The starting design is a nanobody of 118 residues modelled against an acyl carrier protein from the Asgard group. Every structure here is computed, and every effect on binding is a prediction rather than a measurement.

Target sequence: MSKLGRFNQLVCEVFKVNESDLSDSATPDDIEDWDSVTHMDLMALFEEEWALGLDVEEITEMTSIGLMKEILRKHGVDL

Starting design: EVQLVESGGGLVQPGGSLRLSCAASDYISSKSAMGWYRQAPGKGREFVAAIMWNELTFYADSVKGRFTISRDNSKNTVYLQMNSLRAEDTAVYYCAALKSPLSLEKYWGQGTQVTVSS

Residues are numbered sequentially along each chain, not by an antibody scheme. The binder's CDR2 lies across the target's P28, W34 to S36, H39, M40 and V56 to T60, while framework residues Y37 and F47 meet target E57. In CDR1, K31 pairs with target D29. CDR3 reaches the target loops around T27 and T63, and its K106 forms salt bridges with target E57 and E61. This design is the first parent sequence.

Trial 1 makes M52N and L56T in CDR2, where M52 rests against target H39 and T60, and L56 against target S36 and M40. Predicted affinity falls. N52 holds no lasting contact and T56 reaches only S36. Shorter, polar side chains probably leave this patch poorly covered, though the two edits cannot be separated.

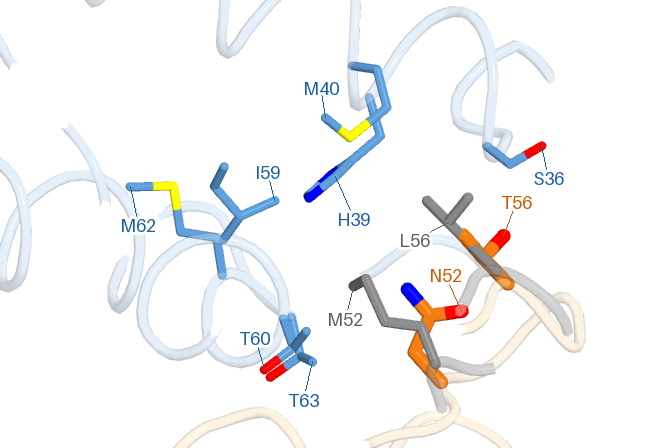
M52N and L56T near target S36, H39, M40 and T60, with old side chains gray, new ones orange and target residues blue. Dashes in these pictures mark polar contacts in a single prediction; a bond that most other predictions lack is treated as absent in the text.

Trial 2 is W53F, at a CDR2 tryptophan that lies against target P28, W34 and D35. The modelled interface improves greatly, and the variant becomes the parent sequence. F53 touches target P28, D35, S36 and H39, and binder E55 gains a hydrogen bond to S36. The smaller ring seems to let the loop settle closer to the helix carrying S36 and H39.

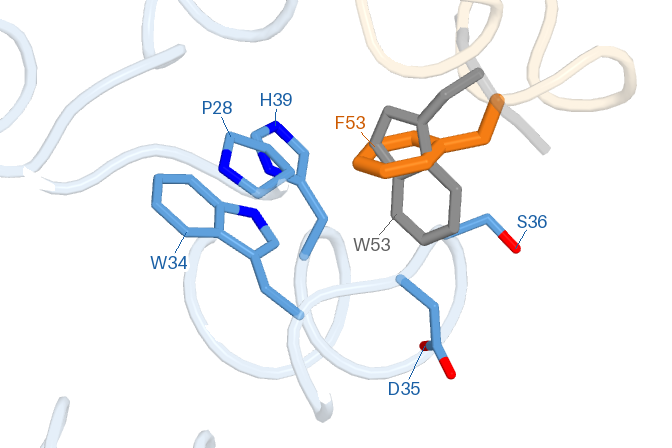
W53F with target P28, W34, D35, S36 and H39, the old binder superimposed on the new pose.

Trial 3 combines A33Q, F53R and P101S. Binder A33 grazes target T60, F53 sits in the site just described, and P101 touches target T27 and T63, with backbone hydrogen bonds to T63 and S64. The variant underperforms badly in silico. Q33 hydrogen-bonds to T60 and S101 keeps the backbone bonds, but R53 turns toward target T27 and D29, forming a salt bridge with D29 while binder K31 loses its own. Vacating the aromatic site is a plausible cost, although no edit is isolated.

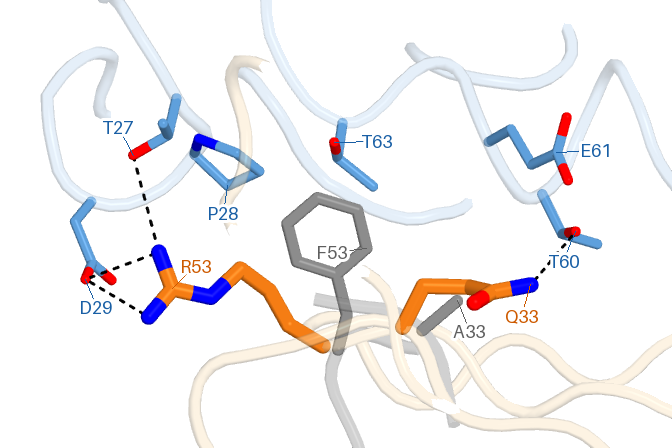
F53R and A33Q with target T27, P28, D29 and T60, the old binder superimposed on the new pose.

Trial 4, N54W, replaces a CDR2 residue that has no stable contact with the target. Predicted affinity drops. W54 spreads over target P28, W34, D35, S36 and H39, while binder F53 loses D35 and S36. The two rings appear to compete for one site.

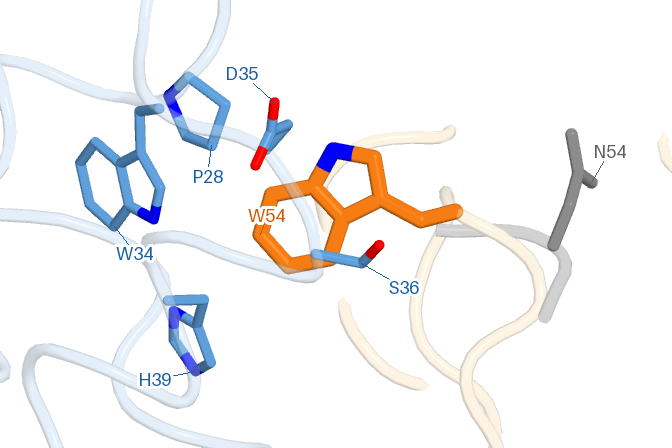
N54W beside target P28, W34, D35, S36 and H39.

In trial 5, K31Y changes the CDR1 lysine that touches target P28 and pairs with target D29. The modelled interface deteriorates sharply. Y31 finds no steady partner, and binder F53 comes away from target D35, S36 and H39. The salt bridge may help hold the neighbouring loop in place.

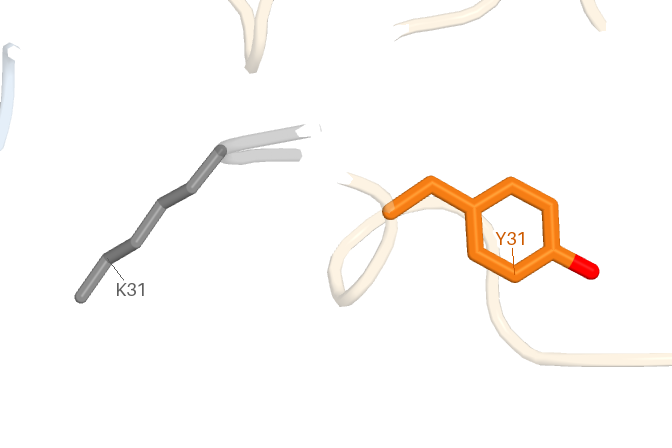
K31Y, with the old binder superimposed on the new pose and no target residue near enough to draw.

Trial 6 is F58Y, at a CDR2 ring bedded among target M40, V56, I59 and T60. It underperforms the parent sequence in silico. Y58 touches the same residues, so lost contacts do not explain this. Its hydroxyl may be costly to bury in such a nonpolar patch.

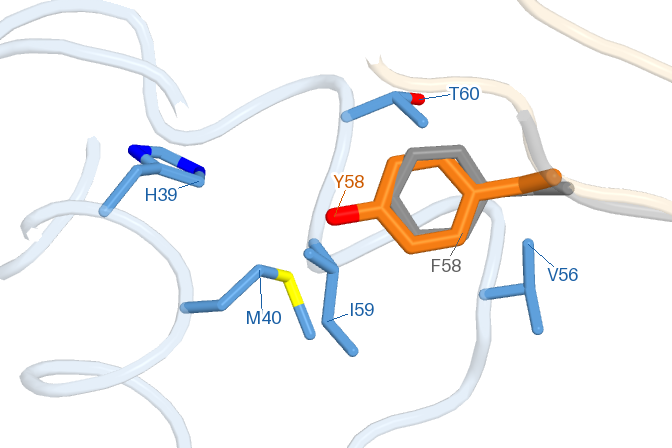
F58Y among target M40, V56, I59 and T60.

Trial 7 pairs K31H with F53I. Binder K31 meets target P28 and D29, and F53 meets target P28, D35, S36 and H39. Predicted affinity falls. Neither new residue keeps a steady contact, and binder E55 lets go of S36. Histidine is mostly uncharged and isoleucine lacks a flat ring, so either edit could be responsible.

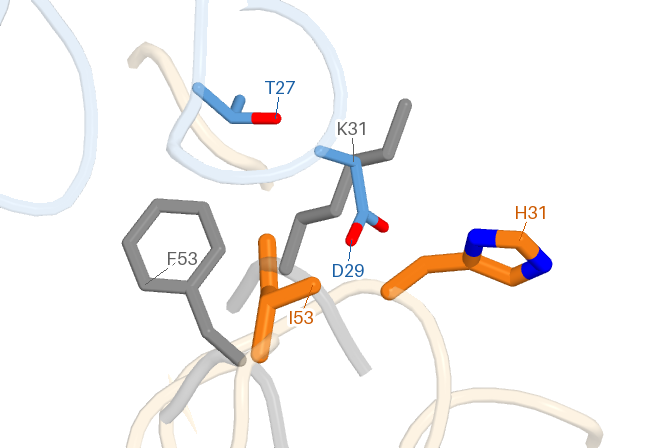
F53I and K31H with target T27 and D29, the old binder superimposed on the new pose.

Trial 8 makes S29T and L56R. Binder S29 only brushes target D29, while L56 lies on target S36 and M40. Predicted affinity falls steeply. The complex cannot be modelled with confidence, so there are no new contacts to read. A long, charged side chain beside M40 is a reasonable but unconfirmed suspect.

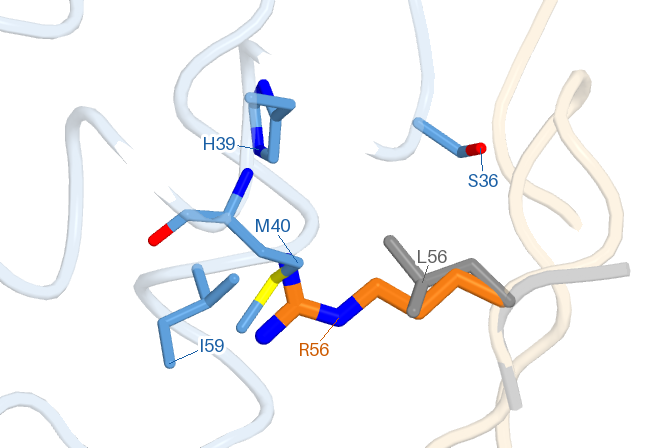
L56R with target S36, H39, M40 and I59, the variant superimposed on the earlier design's pose.

Trial 9 brings together K31L, at the lysine beside target P28 and D29, and A33Q, at the alanine skimming target T60. The modelled interface deteriorates. L31 still touches P28 and D29 but cannot form a salt bridge, and Q33 hydrogen-bonds to T60. The new bond apparently does not make up for the lost charge pair, though glutamine could carry its own cost.

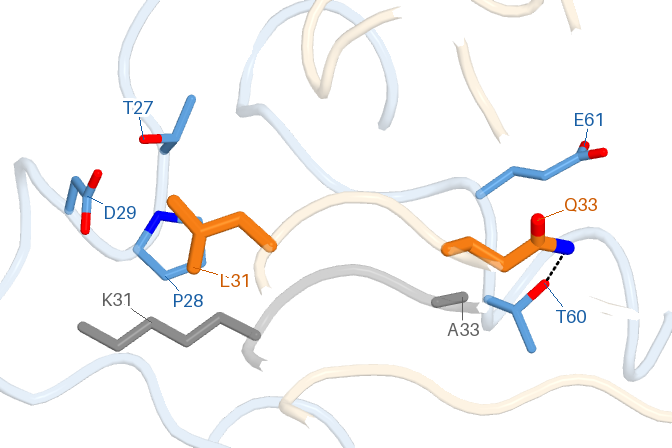
K31L and A33Q near target P28, D29 and T60.

Trial 10 edits CDR3 with P101S and L102T. Binder P101 contacts target T27, T63 and S64, and L102 touches target S25. Predicted affinity is essentially unchanged. S101 retains only the backbone bond to S64, T102 just reaches target L67, and binder S29 gains a hydrogen bond to target D29. The two original side chains seem to contribute little that cannot be replaced.

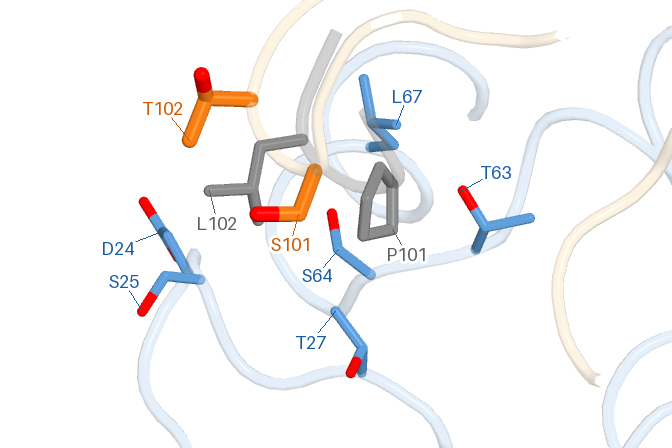
P101S and L102T near target S25, T27, T63, S64 and L67.

Trial 11 is L102E alone, at the leucine next to target S25. The variant performs on a par with the parent sequence in silico. E102 touches S25 too. That a charge can replace leucine suggests an exposed position at the rim of the interface.

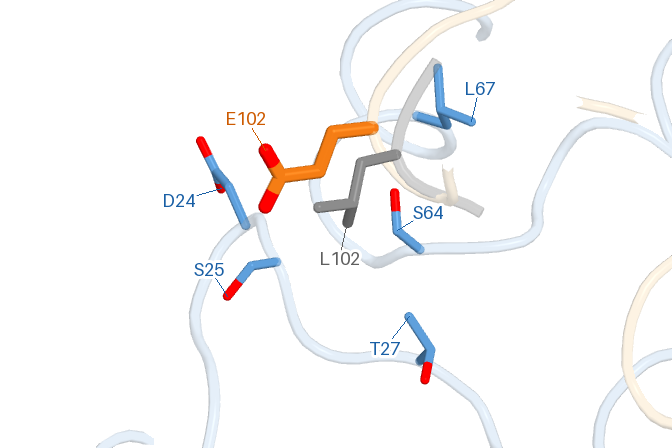
L102E near target D24, S25 and T27.

Trial 12 combines L56F, P101V and S103G. Binder L56 covers target S36 and M40, P101 contacts target T27, T63 and S64, and S103 grazes target L67. The modelled interface deteriorates markedly. F56 keeps the same partners, V101 shifts toward target S25 and loses T63, and G103 remains marginal. The contacts do not account for so large a fall, but removing proline while adding glycine may loosen CDR3.

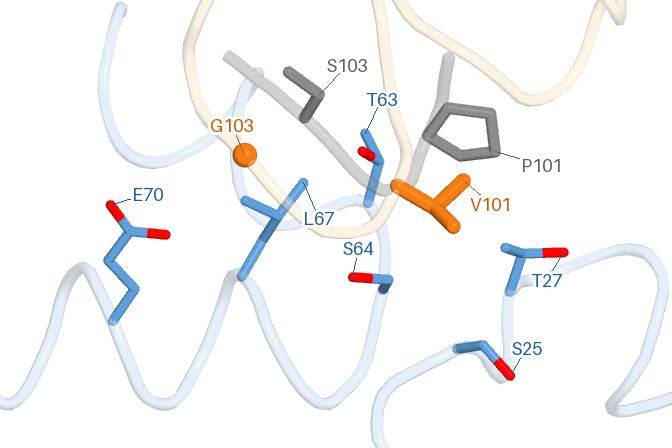
P101V and S103G near target S25, T27, T63, S64 and L67.

Trial 13 makes Y59N, where the binder only skims target V56, and P101E, at the proline beside target T27, T63 and S64. Predicted affinity holds about level. N59 has no regular partner, and E101 keeps T27 and the backbone bond to S64. A backbone bond needs no particular side chain, which may explain the tolerance.

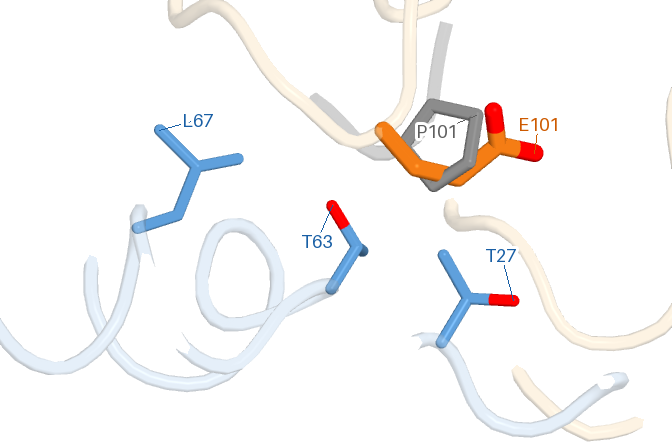
P101E with target T27, T63 and L67.

Trial 14 introduces L56F and L102F, replacing leucines that touch target S36 and M40, and target S25, respectively. The variant underperforms in silico. F102 extends to target T27 and S64, but F56 trades M40 for D35, and binder F53 loses D35 and S36. Crowding in CDR2 is the likelier cause, since position 102 has accepted other changes.

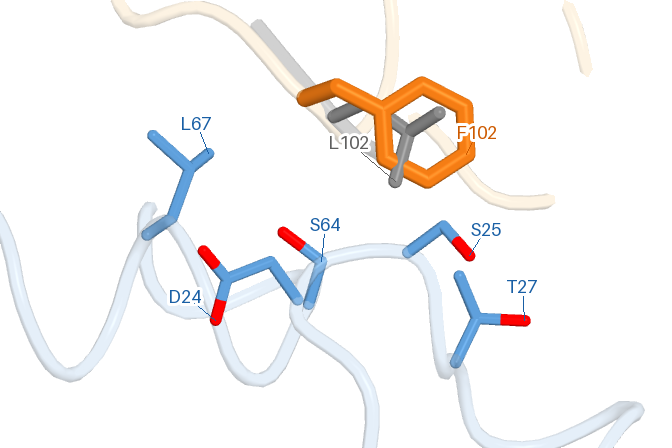
L102F near target S25, T27 and S64.

Trial 15 pairs A33T with P101Y. Binder A33 is at the edge of target T60, and P101 contacts target T27, T63 and S64. Predicted affinity rises, and both edits enter the parent sequence. T33 hydrogen-bonds to the backbone of T60. Y101 preserves the proline's contacts, extends over target P28 and D29, and hydrogen-bonds to D29, while binder K31 gains a bond to the backbone of P28. Both new side chains seem long enough to reach polar partners without displacing a neighbour, but their shares of the gain are unknown.

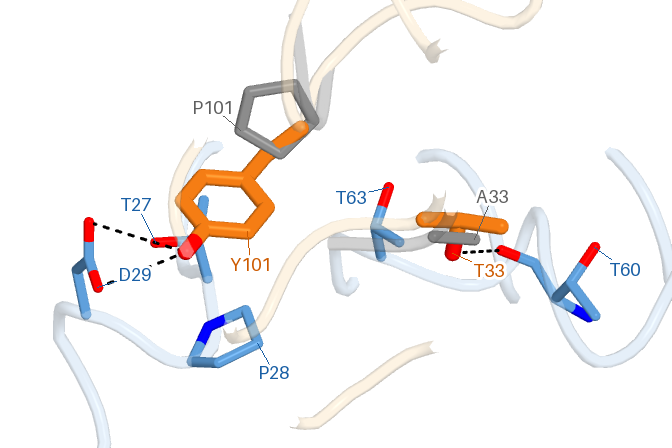
P101Y and A33T with target T27, P28, D29, T60 and T63.

Trial 16 applies N54W to this parent sequence, in which N54 still has no steady target contact. Predicted affinity drops heavily. W54 lies against target W34, D35 and S36, and binder Y101 loses its hold on target D29. As in trial 4, the bulky ring appears to gain contacts at the expense of more useful ones.

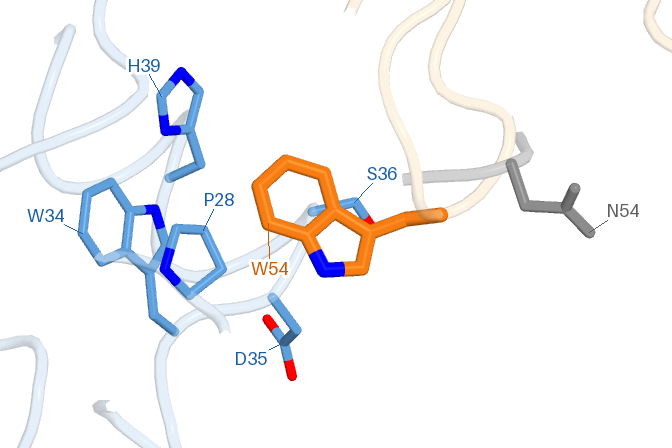
N54W with target P28, W34, D35, S36 and H39.

Trial 17 is L56M, at the leucine on target S36 and M40. The modelled interface deteriorates. M56 keeps both and adds target H39, but binder F53 loses S36 and binder K31 loses target P28. Even a modestly longer side chain seems to nudge CDR2 out of its fit.

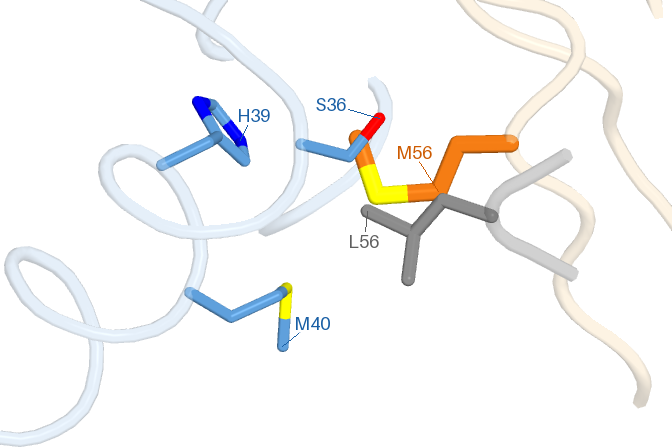
L56M beside target S36, H39 and M40.

Trial 18 combines F58L, Y59F and L104I. Binder F58 sits among target M40, V56, I59 and T60, Y59 skims target V56, and L104 touches target E61 and L67. The variant outperforms the parent sequence in silico and takes its place. L58 keeps all but I59, F59 remains peripheral, and I104 keeps E61. Binder E55 regains close contact with target S36 as L56 gives it up. The contacts offer no clear explanation. A smaller nonpolar residue at 58 may seat CDR2 more comfortably, but no edit can be credited alone.

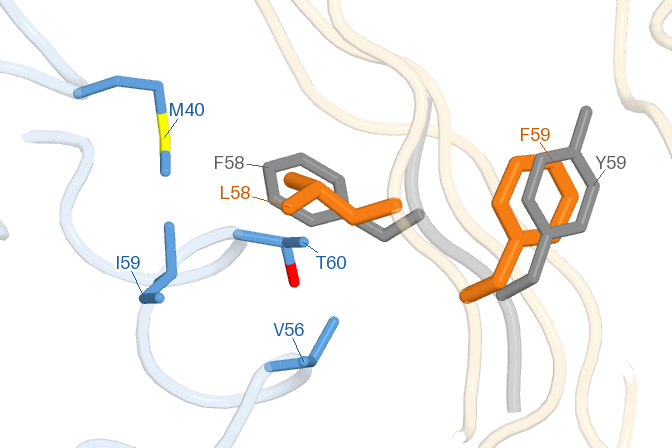
F58L and Y59F near target M40, V56, I59 and T60.

The trial 18 design is the best overall, carrying A33T, W53F, F58L, Y59F, P101Y and L104I. It far outperforms the starting design in silico, and its interface is modelled with confidence.

Final design: EVQLVESGGGLVQPGGSLRLSCAASDYISSKSTMGWYRQAPGKGREFVAAIMFNELTLFADSVKGRFTISRDNSKNTVYLQMNSLRAEDTAVYYCAALKSYLSIEKYWGQGTQVTVSS

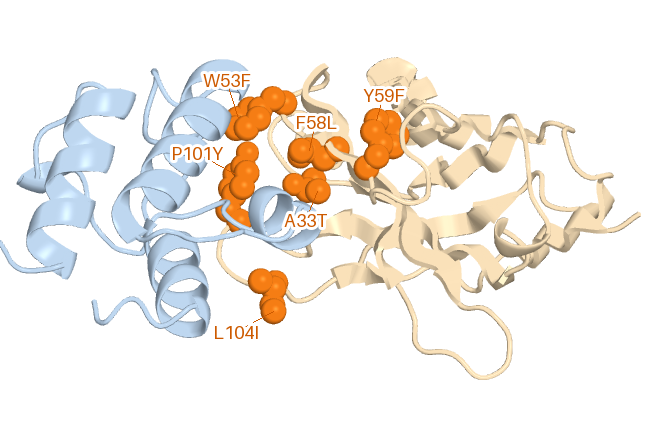
The final complex, with the target pale blue, the binder pale orange and the side chains that differ from the start as orange spheres.

The predictions favor a binder that covers this target's nonpolar patch with moderately sized side chains and makes polar bonds around it. The clearest preference is phenylalanine at binder position 53, against target P28 and W34 to H39. Binder M52, L56 and a leucine or phenylalanine at 58 cover target H39, M40, V56 and T60. Lysine is favored at binder position 31, opposite target D29, since every variant that replaces it fares worse. Binder T33 and Y101 are favored as a pair, hydrogen-bonding to target T60 and D29. Binder Y37, F47 and K106 meet target V56, E57 and E61 in both the starting and final models, but are untested. Binder position 102 has room for variation.

The predictions argue against tryptophan at binder positions 53 or 54, an added hydroxyl at 58, and loss of the charge at 31. They also discourage replacing L56, although only methionine is tested there alone. Extra contacts are not enough on this surface when they displace those made by binder K31, F53 or Y101.